# Side-chain changes in a minibinder against an Imm27 family immunity protein

The target is an Imm27 family immunity protein from unclassified Shimia, or possibly one domain of it.

Target sequence: MTNSPKKPLAGSWVKQGSSIVADQTELEIERRMREDLQQVSASDDGWDRLLVDPLDGTYWELTFPQSQMHGGGPKLLSPVPLILAQTKYGL

Starting minibinder: SKEEDLEFVKELIEELKKKFEEDKKNKEPEKLKKKVEEIEKEVEERLGIKLKQAYDPSDEELKNINEFPEFFSDQYNKLELLYEILEEQ

Predicted starting complex, target first:
Amino acid sequence: MTNSPKKPLAGSWVKQGSSIVADQTELEIERRMREDLQQVSASDDGWDRLLVDPLDGTYWELTFPQSQMHGGGPKLLSPVPLILAQTKYGL
Amino acid sequence: SKEEDLEFVKELIEELKKKFEEDKKNKEPEKLKKKVEEIEKEVEERLGIKLKQAYDPSDEELKNINEFPEFFSDQYNKLELLYEILEEQ
Repeated sequence: MTNSPKKPLAGSWVKQGSSIVADQTELEIERRMREDLQQVSASDDGWDRLLVDPLDGTYWELTFPQSQMHGGGPKLLSPVPLILAQTKYGL
Repeated sequence: SKEEDLEFVKELIEELKKKFEEDKKNKEPEKLKKKVEEIEKEVEERLGIKLKQAYDPSDEELKNINEFPEFFSDQYNKLELLYEILEEQ
């Protein structure tokens, strides 16, 4: 089966009854980080991570786009081209 | 009151931010984990709201340079959402 283009995943949190829980995308990001992707580098401040999918060699980046303003923020897991992996993370 | 509950949550957000910076500087991520657990208990006791974790890292995992900011960010996001919910009431 041919693969669809890789798309970014943006996580979030939602209220569900009397609880605040991760939404489905946030859970999928965490699952992929634990089960599918291998971390290969990180930014000096520890916020950004570079990962590789060992099955197809694609690179992914985990970022927190609003962290500079608030200290935290939603997760963004994005496919990234090799050139970005090389230039930002020193591969 | 609504105003008291908003101030309660706002103070927790500021405490969490301060604790994150202190524990990051001192390389003591296990203390941040304990603070997060305390915040979850306080929110549930006062407001009846459970702040659920998506993932519960071990102390060894929190020593990783990336797990520590992520752990903080998850709790921060939940508290910010809680504040917004209370504000809308």

Every structure and outcome here is computed by a prediction model, with no laboratory measurement.

## Step 1: Phe20 to Tyr, Glu61 to Ile, Ser73 to Asp

The binder receives Phe20 to Tyr, Glu61 to Ile and Ser73 to Asp, and its predicted hold on the target becomes far looser. No reliable pose emerges. In the starting design, Phe20 and Ser73 rest against target Trp47, and Glu61 forms a salt bridge with target Arg34. Isoleucine cannot keep that bridge, and aspartate may be poorly accommodated beside an aromatic ring. The starting sequence remains the working design.

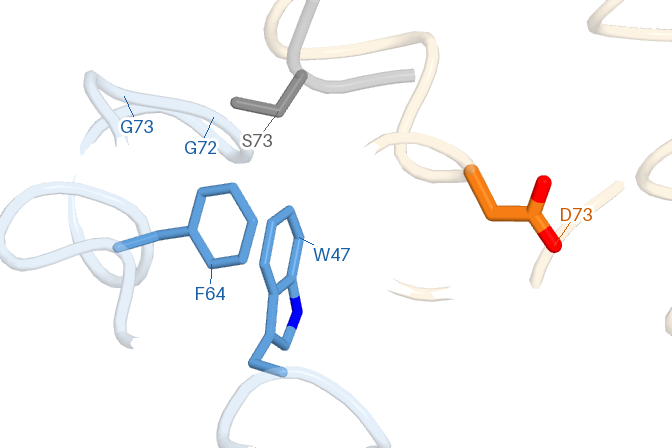
Binder Ser73 to Asp, overlaid on the earlier pose, with the old side chain gray, the new one orange and target Trp47, Phe64, Gly72 and Gly73 blue. Dashes in these pictures mark polar contacts in a single prediction; the description keeps to bonds found in a majority of the models.

## Step 2: Leu51 to Ile, Glu61 to Asp, Asp74 to Ala

Given Leu51 to Ile, Glu61 to Asp and Asp74 to Ala, the variant is expected to bind far less well than the working design. Its placement is uncertain, and it is discarded. Binder Asp74 lies near the like-charged target Glu26 but pairs with target Lys75, so alanine removes an attraction along with a possible repulsion. Reshaping Leu51, which touches target Ile20, or shortening Glu61 could also contribute.

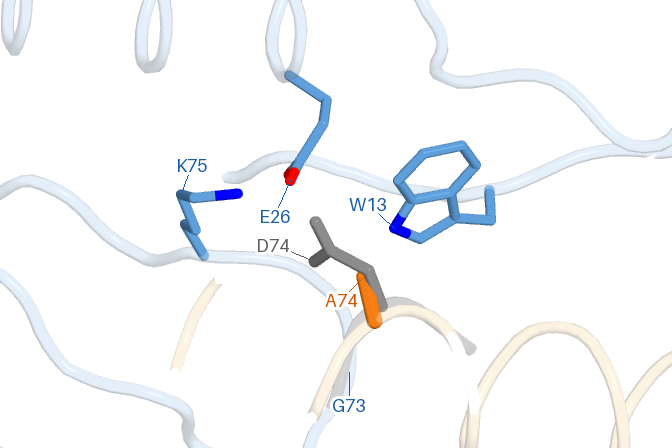
Binder Asp74 to Ala, with target Trp13, Glu26, Gly73 and Lys75.

## Step 3: Leu51 to Val, Tyr76 to Glu

With Leu51 to Val and Tyr76 to Glu, predicted affinity drops sharply. The model cannot settle on a complex, and neither change is kept. Valine offers less reach toward target Ile20, while glutamate replaces a broad ring lying against target His70 and Gly72 with a flexible, charged group. Either could weaken the packing.

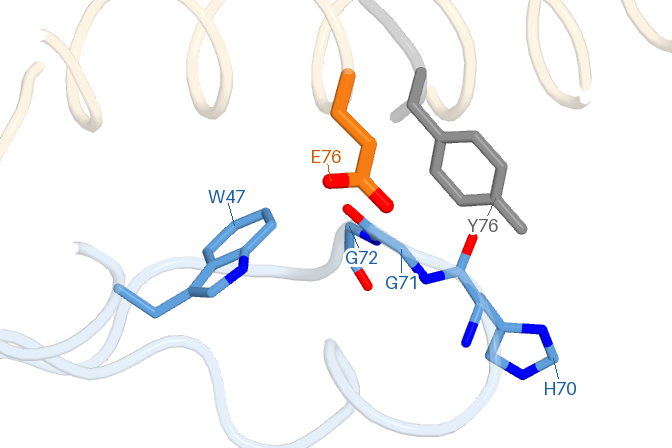
Binder Tyr76 to Glu, overlaid on the earlier pose, with target Trp47, His70, Gly71 and Gly72.

## Step 4: Pro69 to Asp, Tyr76 to His, Asn77 to Asp

Should the binder carry Pro69 to Asp, Tyr76 to His and Asn77 to Asp, its affinity is predicted to fall steeply. Lacking a dependable pose, the variant is set aside. Binder Pro69 contacts target Trp47, and Asn77 touches target Trp13 and hydrogen-bonds to the target's Gly73 backbone. Two new carboxylates may be costly to shield from water here, and the ring at 76 also shrinks.

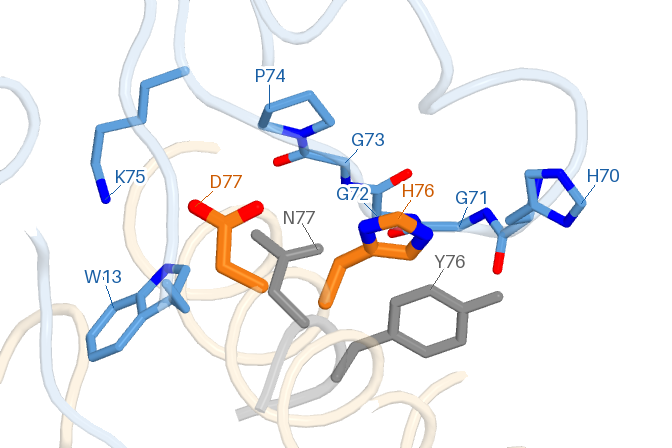
Binder Asn77 to Asp and Tyr76 to His, overlaid on the earlier pose, with target Trp13 and the stretch from His70 to Lys75.

## Step 5: Glu61 to Asn, Tyr76 to His, Lys78 to Met

If Glu61 to Asn, Tyr76 to His and Lys78 to Met are introduced, the forecast is severely impaired binding. No trustworthy arrangement is found, and the working design stands. Asparagine lacks the charge to pair with target Arg34, while methionine could plausibly mimic the packing of binder Lys78 on target Trp13 and Ile20. Histidine at 76 recurs, but again with companions that obscure its effect.

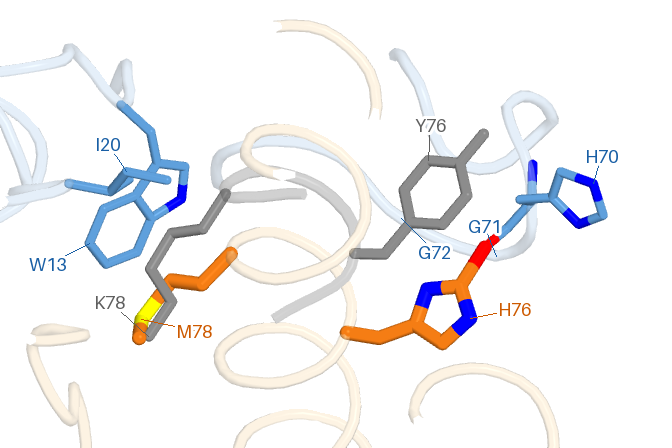
Binder Tyr76 to His and Lys78 to Met, with target Trp13, Ile20, His70 and Gly72.

## Step 6: Lys50 to Arg, Tyr55 to Phe, Phe72 to Glu

The changes are Lys50 to Arg, Tyr55 to Phe and Phe72 to Glu, and the modelled grip is much weaker. Binder Arg50 preserves the backbone hydrogen bonds to target Ser18 and Ile20. Phe55 keeps target Glu30 but loses Arg34, and Glu72 only grazes target Trp47, where phenylalanine covered both Trp47 and Gly71. Binder Glu70 also loses its bridge to target Lys75, and Tyr76 leaves target His70. Reduced aromatic packing is a plausible cause, and the variant is dropped.

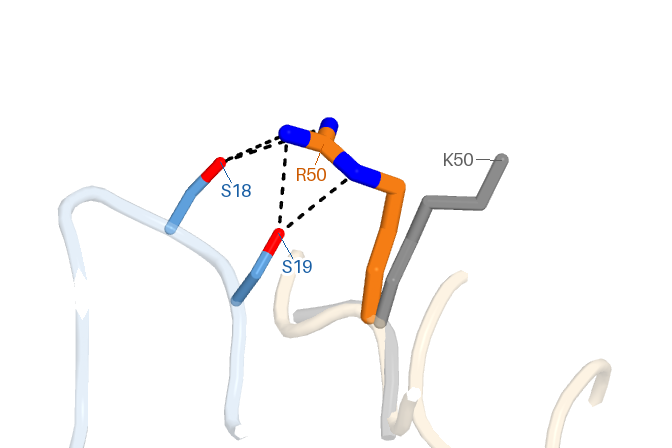
Binder Lys50 to Arg, with target Ser18 and Ser19.

## Step 7: Gly48 to Arg, Ile49 to Ala

Given Gly48 to Arg and Ile49 to Ala, expected binding falls well short of the working design. The pose is unresolved, and both changes are abandoned. Binder Gly48 merely brushes target Ser18, whereas Ile49 leans on target Ser18 and Ile20. Alanine would cover less of that strand, and losing glycine may restrict the loop that pairs with it.

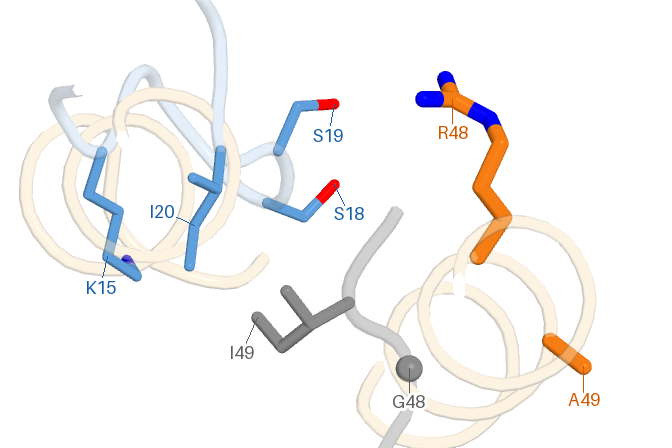
Binder Gly48 to Arg and Ile49 to Ala, overlaid on the earlier pose, with target Lys15, Ser18, Ser19 and Ile20.

## Step 8: Tyr55 to His, Asn66 to Ser, Phe72 to Ser

The variant with Tyr55 to His, Asn66 to Ser and Phe72 to Ser has greatly decreased predicted affinity. It has no convincing pose and is not retained. Binder Asn66 hydrogen-bonds to target Gln39, Gly46 and Arg49, and serine might keep part of that network. Smaller, more polar residues at 55 and 72 probably cover less of target Glu30, Arg34 and Trp47, echoing step 6.

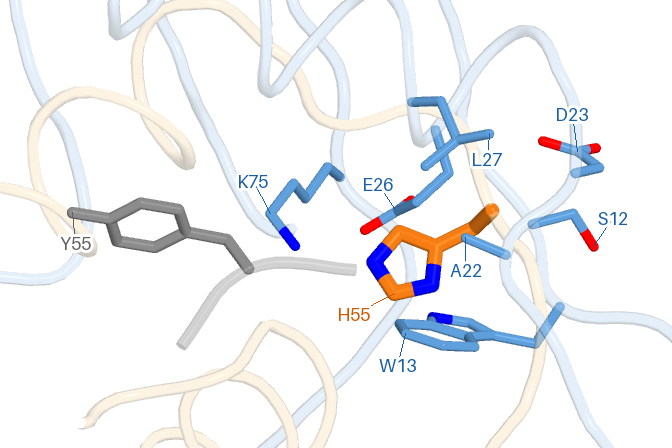
Binder Tyr55 to His, overlaid on the earlier pose, with target Trp13, Glu26, Leu27 and Lys75.

## Step 9: Lys17 to Ile, Lys78 to Pro

Should the binder take Lys17 to Ile and Lys78 to Pro, computed affinity falls markedly. No secure placement results, so the working design is unchanged. Binder Lys17 scarcely reaches target His70, but Lys78 lies within the helix that supplies most contacts. Proline lacks a backbone amide hydrogen and could distort that helix, besides sacrificing packing on target Trp13 and Ile20.

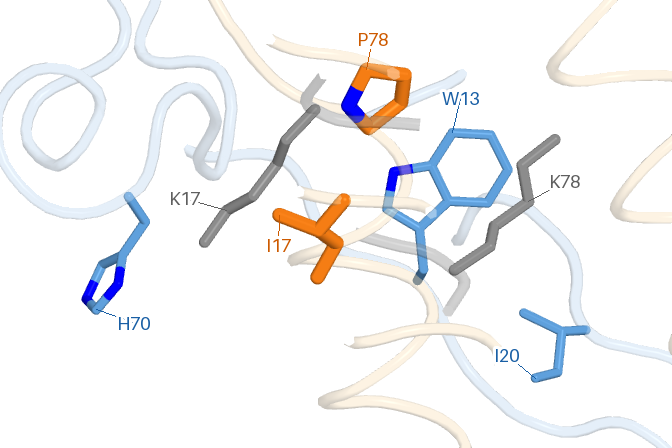
Binder Lys78 to Pro and Lys17 to Ile, with target Trp13, Ile20 and His70.

## Step 10: Ile65 to His, Ser73 to Val

If Ile65 to His and Ser73 to Val are introduced, the predicted result is a large impairment. Binder His65 makes no lasting contact, where isoleucine just grazed target Gly46. Val73 still touches target Trp47 and Phe64 but cannot form serine's hydrogen bond to the target's Gly73 backbone. Binder Phe72 loses target Trp47 and Gly71, and Tyr76 picks up Gly71, suggesting that branched valine crowds its neighbours. The pair is rejected.

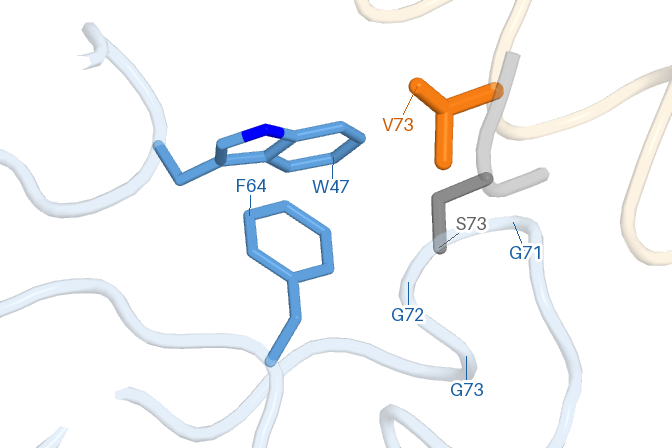
Binder Ser73 to Val, with target Trp47, Phe64 and Gly71 to Gly73.

## Step 11: Tyr76 to Ile, Asn77 to Tyr

The binder receives Tyr76 to Ile and Asn77 to Tyr, and its predicted hold loosens drastically. The complex is poorly defined, and neither change is adopted. Isoleucine removes the ring beside target His70, while tyrosine may be too large for the space asparagine occupies between target Trp13 and Gly73.

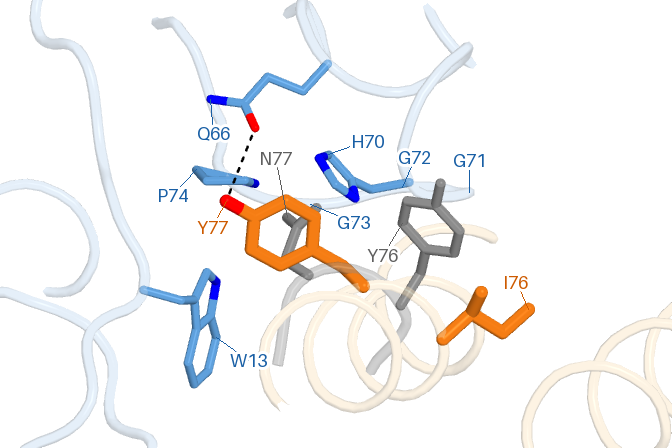
Binder Asn77 to Tyr and Tyr76 to Ile, with target Trp13, Gln66 and His70 to Pro74.

## Step 12: Lys52 to Glu, Ser73 to Ala

Given Lys52 to Glu and Ser73 to Ala, the variant is expected to surpass the working design in binding. Binder Glu52 retains the backbone hydrogen bond to target Ile20 and the contact with Val21, trading packing on Ser19 for Ile20. Ala73 still meets target Trp47 and Phe64 without serine's hydrogen bond, while binder Asn77 loses target Trp13. A small, uncharged residue at 73 would fit the results with aspartate and valine too, although the benefit could come from Glu52. Both changes enter the working design.

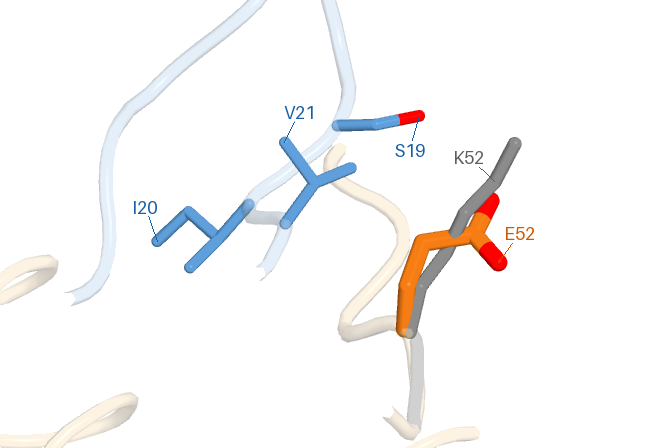
Binder Lys52 to Glu, with target Ser19, Ile20 and Val21.

## Step 13: Lys17 to Glu, Asn66 to Ser

The variant with Lys17 to Glu and Asn66 to Ser has increased predicted affinity. Neither residue at 17 makes a persistent target contact. Binder Ser66 keeps the hydrogen bond to target Gln39 and the packing on Arg49, exchanging a bond to the Gly46 backbone for one from its own backbone to Arg49. These contacts do not clearly explain the gain, but serine's tolerance here suggests that its companions caused the loss in step 8. Both changes are carried forward.

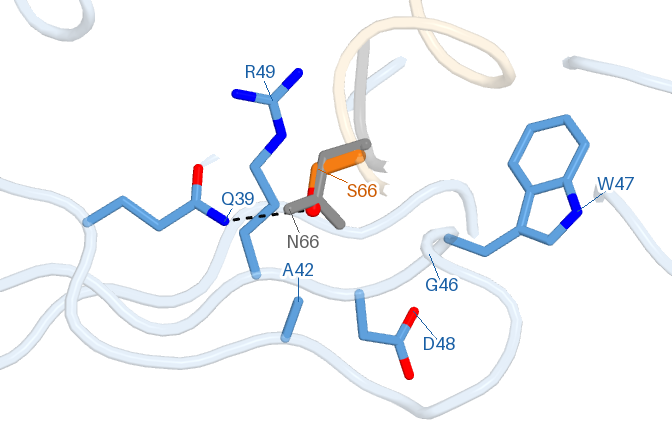
Binder Asn66 to Ser, with target Gln39, Gly46, Trp47 and Arg49.

## Step 14: Glu67 to Met, Glu70 to Arg, Lys78 to Arg

Should the binder carry Glu67 to Met, Glu70 to Arg and Lys78 to Arg, its affinity is predicted to plunge. No credible pose remains, and the variant is discarded. Both binder glutamates form salt bridges with target Arg49, and Glu70 also pairs with target Lys75. Neutralising one and reversing the other probably turns attraction into repulsion, despite target Glu30 nearby. The milder change at 78 cannot be judged separately.

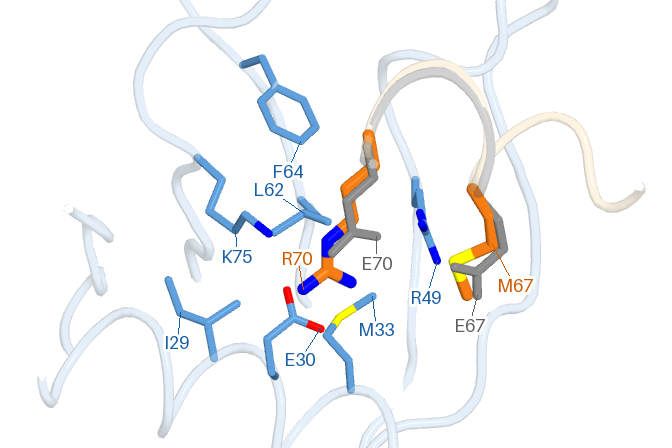
Binder Glu70 to Arg and Glu67 to Met, overlaid on the earlier pose, with target Glu30, Arg49, Phe64 and Lys75.

## Step 15: Ala54 to Val, Pro69 to Asn, Asn77 to Ser

If Ala54 to Val, Pro69 to Asn and Asn77 to Ser are introduced, binding is predicted to improve. Binder Val54 extends alanine's contact with target Trp13 to Leu27 and Glu30. Asn69 stays against target Trp47 and adds hydrogen bonds to the Asp45 and Gly46 backbones, which proline's side chain cannot make. Ser77 keeps the bond to target Gly73 and restores contact with Trp13.

Elsewhere, binder Glu67 and Glu70 gain salt bridges to target Arg34, Ser66 trades target Gln39 for the Gly46 backbone, and Ile65 leaves target Asp45. Added packing and polar pairing plausibly share the benefit, and all three changes join the working design.

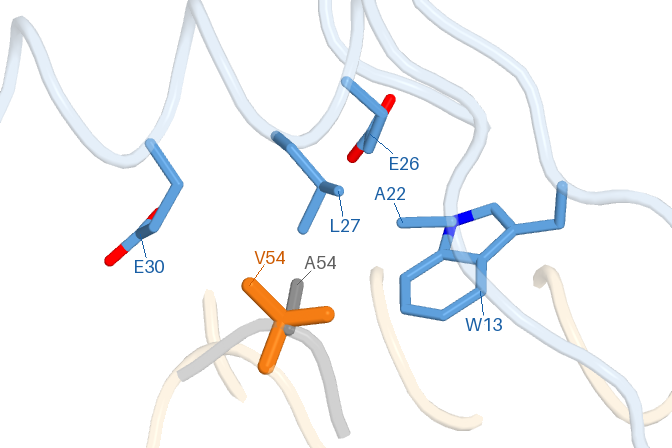
Binder Ala54 to Val, with target Trp13, Glu26, Leu27 and Glu30.

## Step 16: Glu52 to Ser, Glu67 to Asp, Asp74 to Val

The changes are Glu52 to Ser, Glu67 to Asp and Asp74 to Val, and the modelled hold is far weaker. The pose becomes unreliable, and none is kept. Binder Ser52 could preserve the backbone pairing, though with less side chain against target Val21. The shorter Asp67 may not span target Arg34 and Arg49, and Val74 cannot pair with target Lys75, as with alanine in step 2.

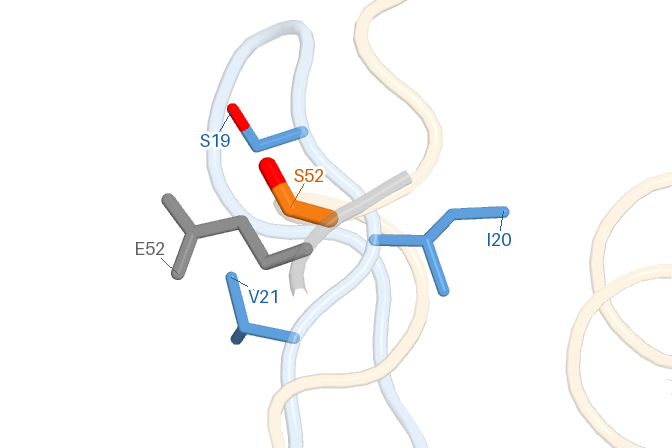
Binder Glu52 to Ser, overlaid on the earlier pose, with target Ser19, Ile20 and Val21.

## The final design and the target's preferences

The best design comes from step 15 and carries Glu17, Glu52, Val54, Ser66, Asn69, Ala73 and Ser77. It is predicted to bind far better than the start, through a confidently modelled interface.

Final sequence: SKEEDLEFVKELIEELEKKFEEDKKNKEPEKLKKKVEEIEKEVEERLGIKLEQVYDPSDEELKNISEFNEFFADQYSKLELLYEILEEQ

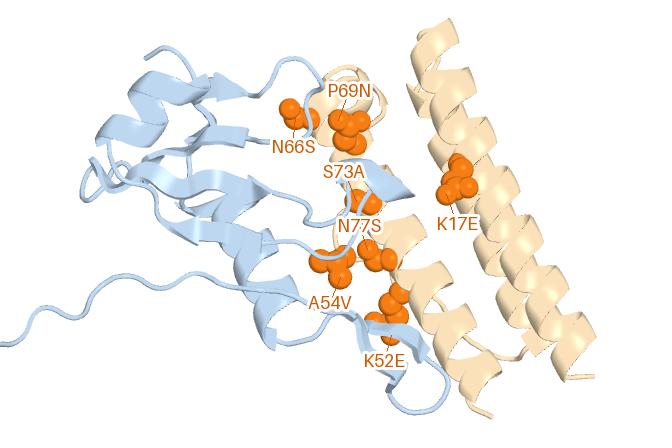
The final complex, with the target pale blue, the binder pale orange and side chains that differ from the start as orange spheres.

Because changes always came in groups, preferences at single positions are inferences. The predictions favor a binder loop whose backbone, at 50 and 52, pairs with target Ser18 and Ile20. Binder Ile49, Leu51, Leu81, Leu82 and the long chain of Lys78 cover target Ile20, while Val54 reaches target Trp13 and Leu27.

They also favor aromatic rings at binder 20 and 72 against target Trp47, tyrosine at 55 against target Glu30 and Arg34, and tyrosine at 76 beside target His70. Near the target's glycine-containing loops, compact neutral residues fare best: alanine at 73, and hydrogen-bonding Ser66, Asn69 and Ser77. Acidic residues at binder 67, 70 and 74 complement target Arg34, Arg49 and Lys75.

The predictions argue against removing those acids, giving up the aromatic rings, placing bulk or charge at binder 73 or 77, and putting proline at 78 within the contact helix.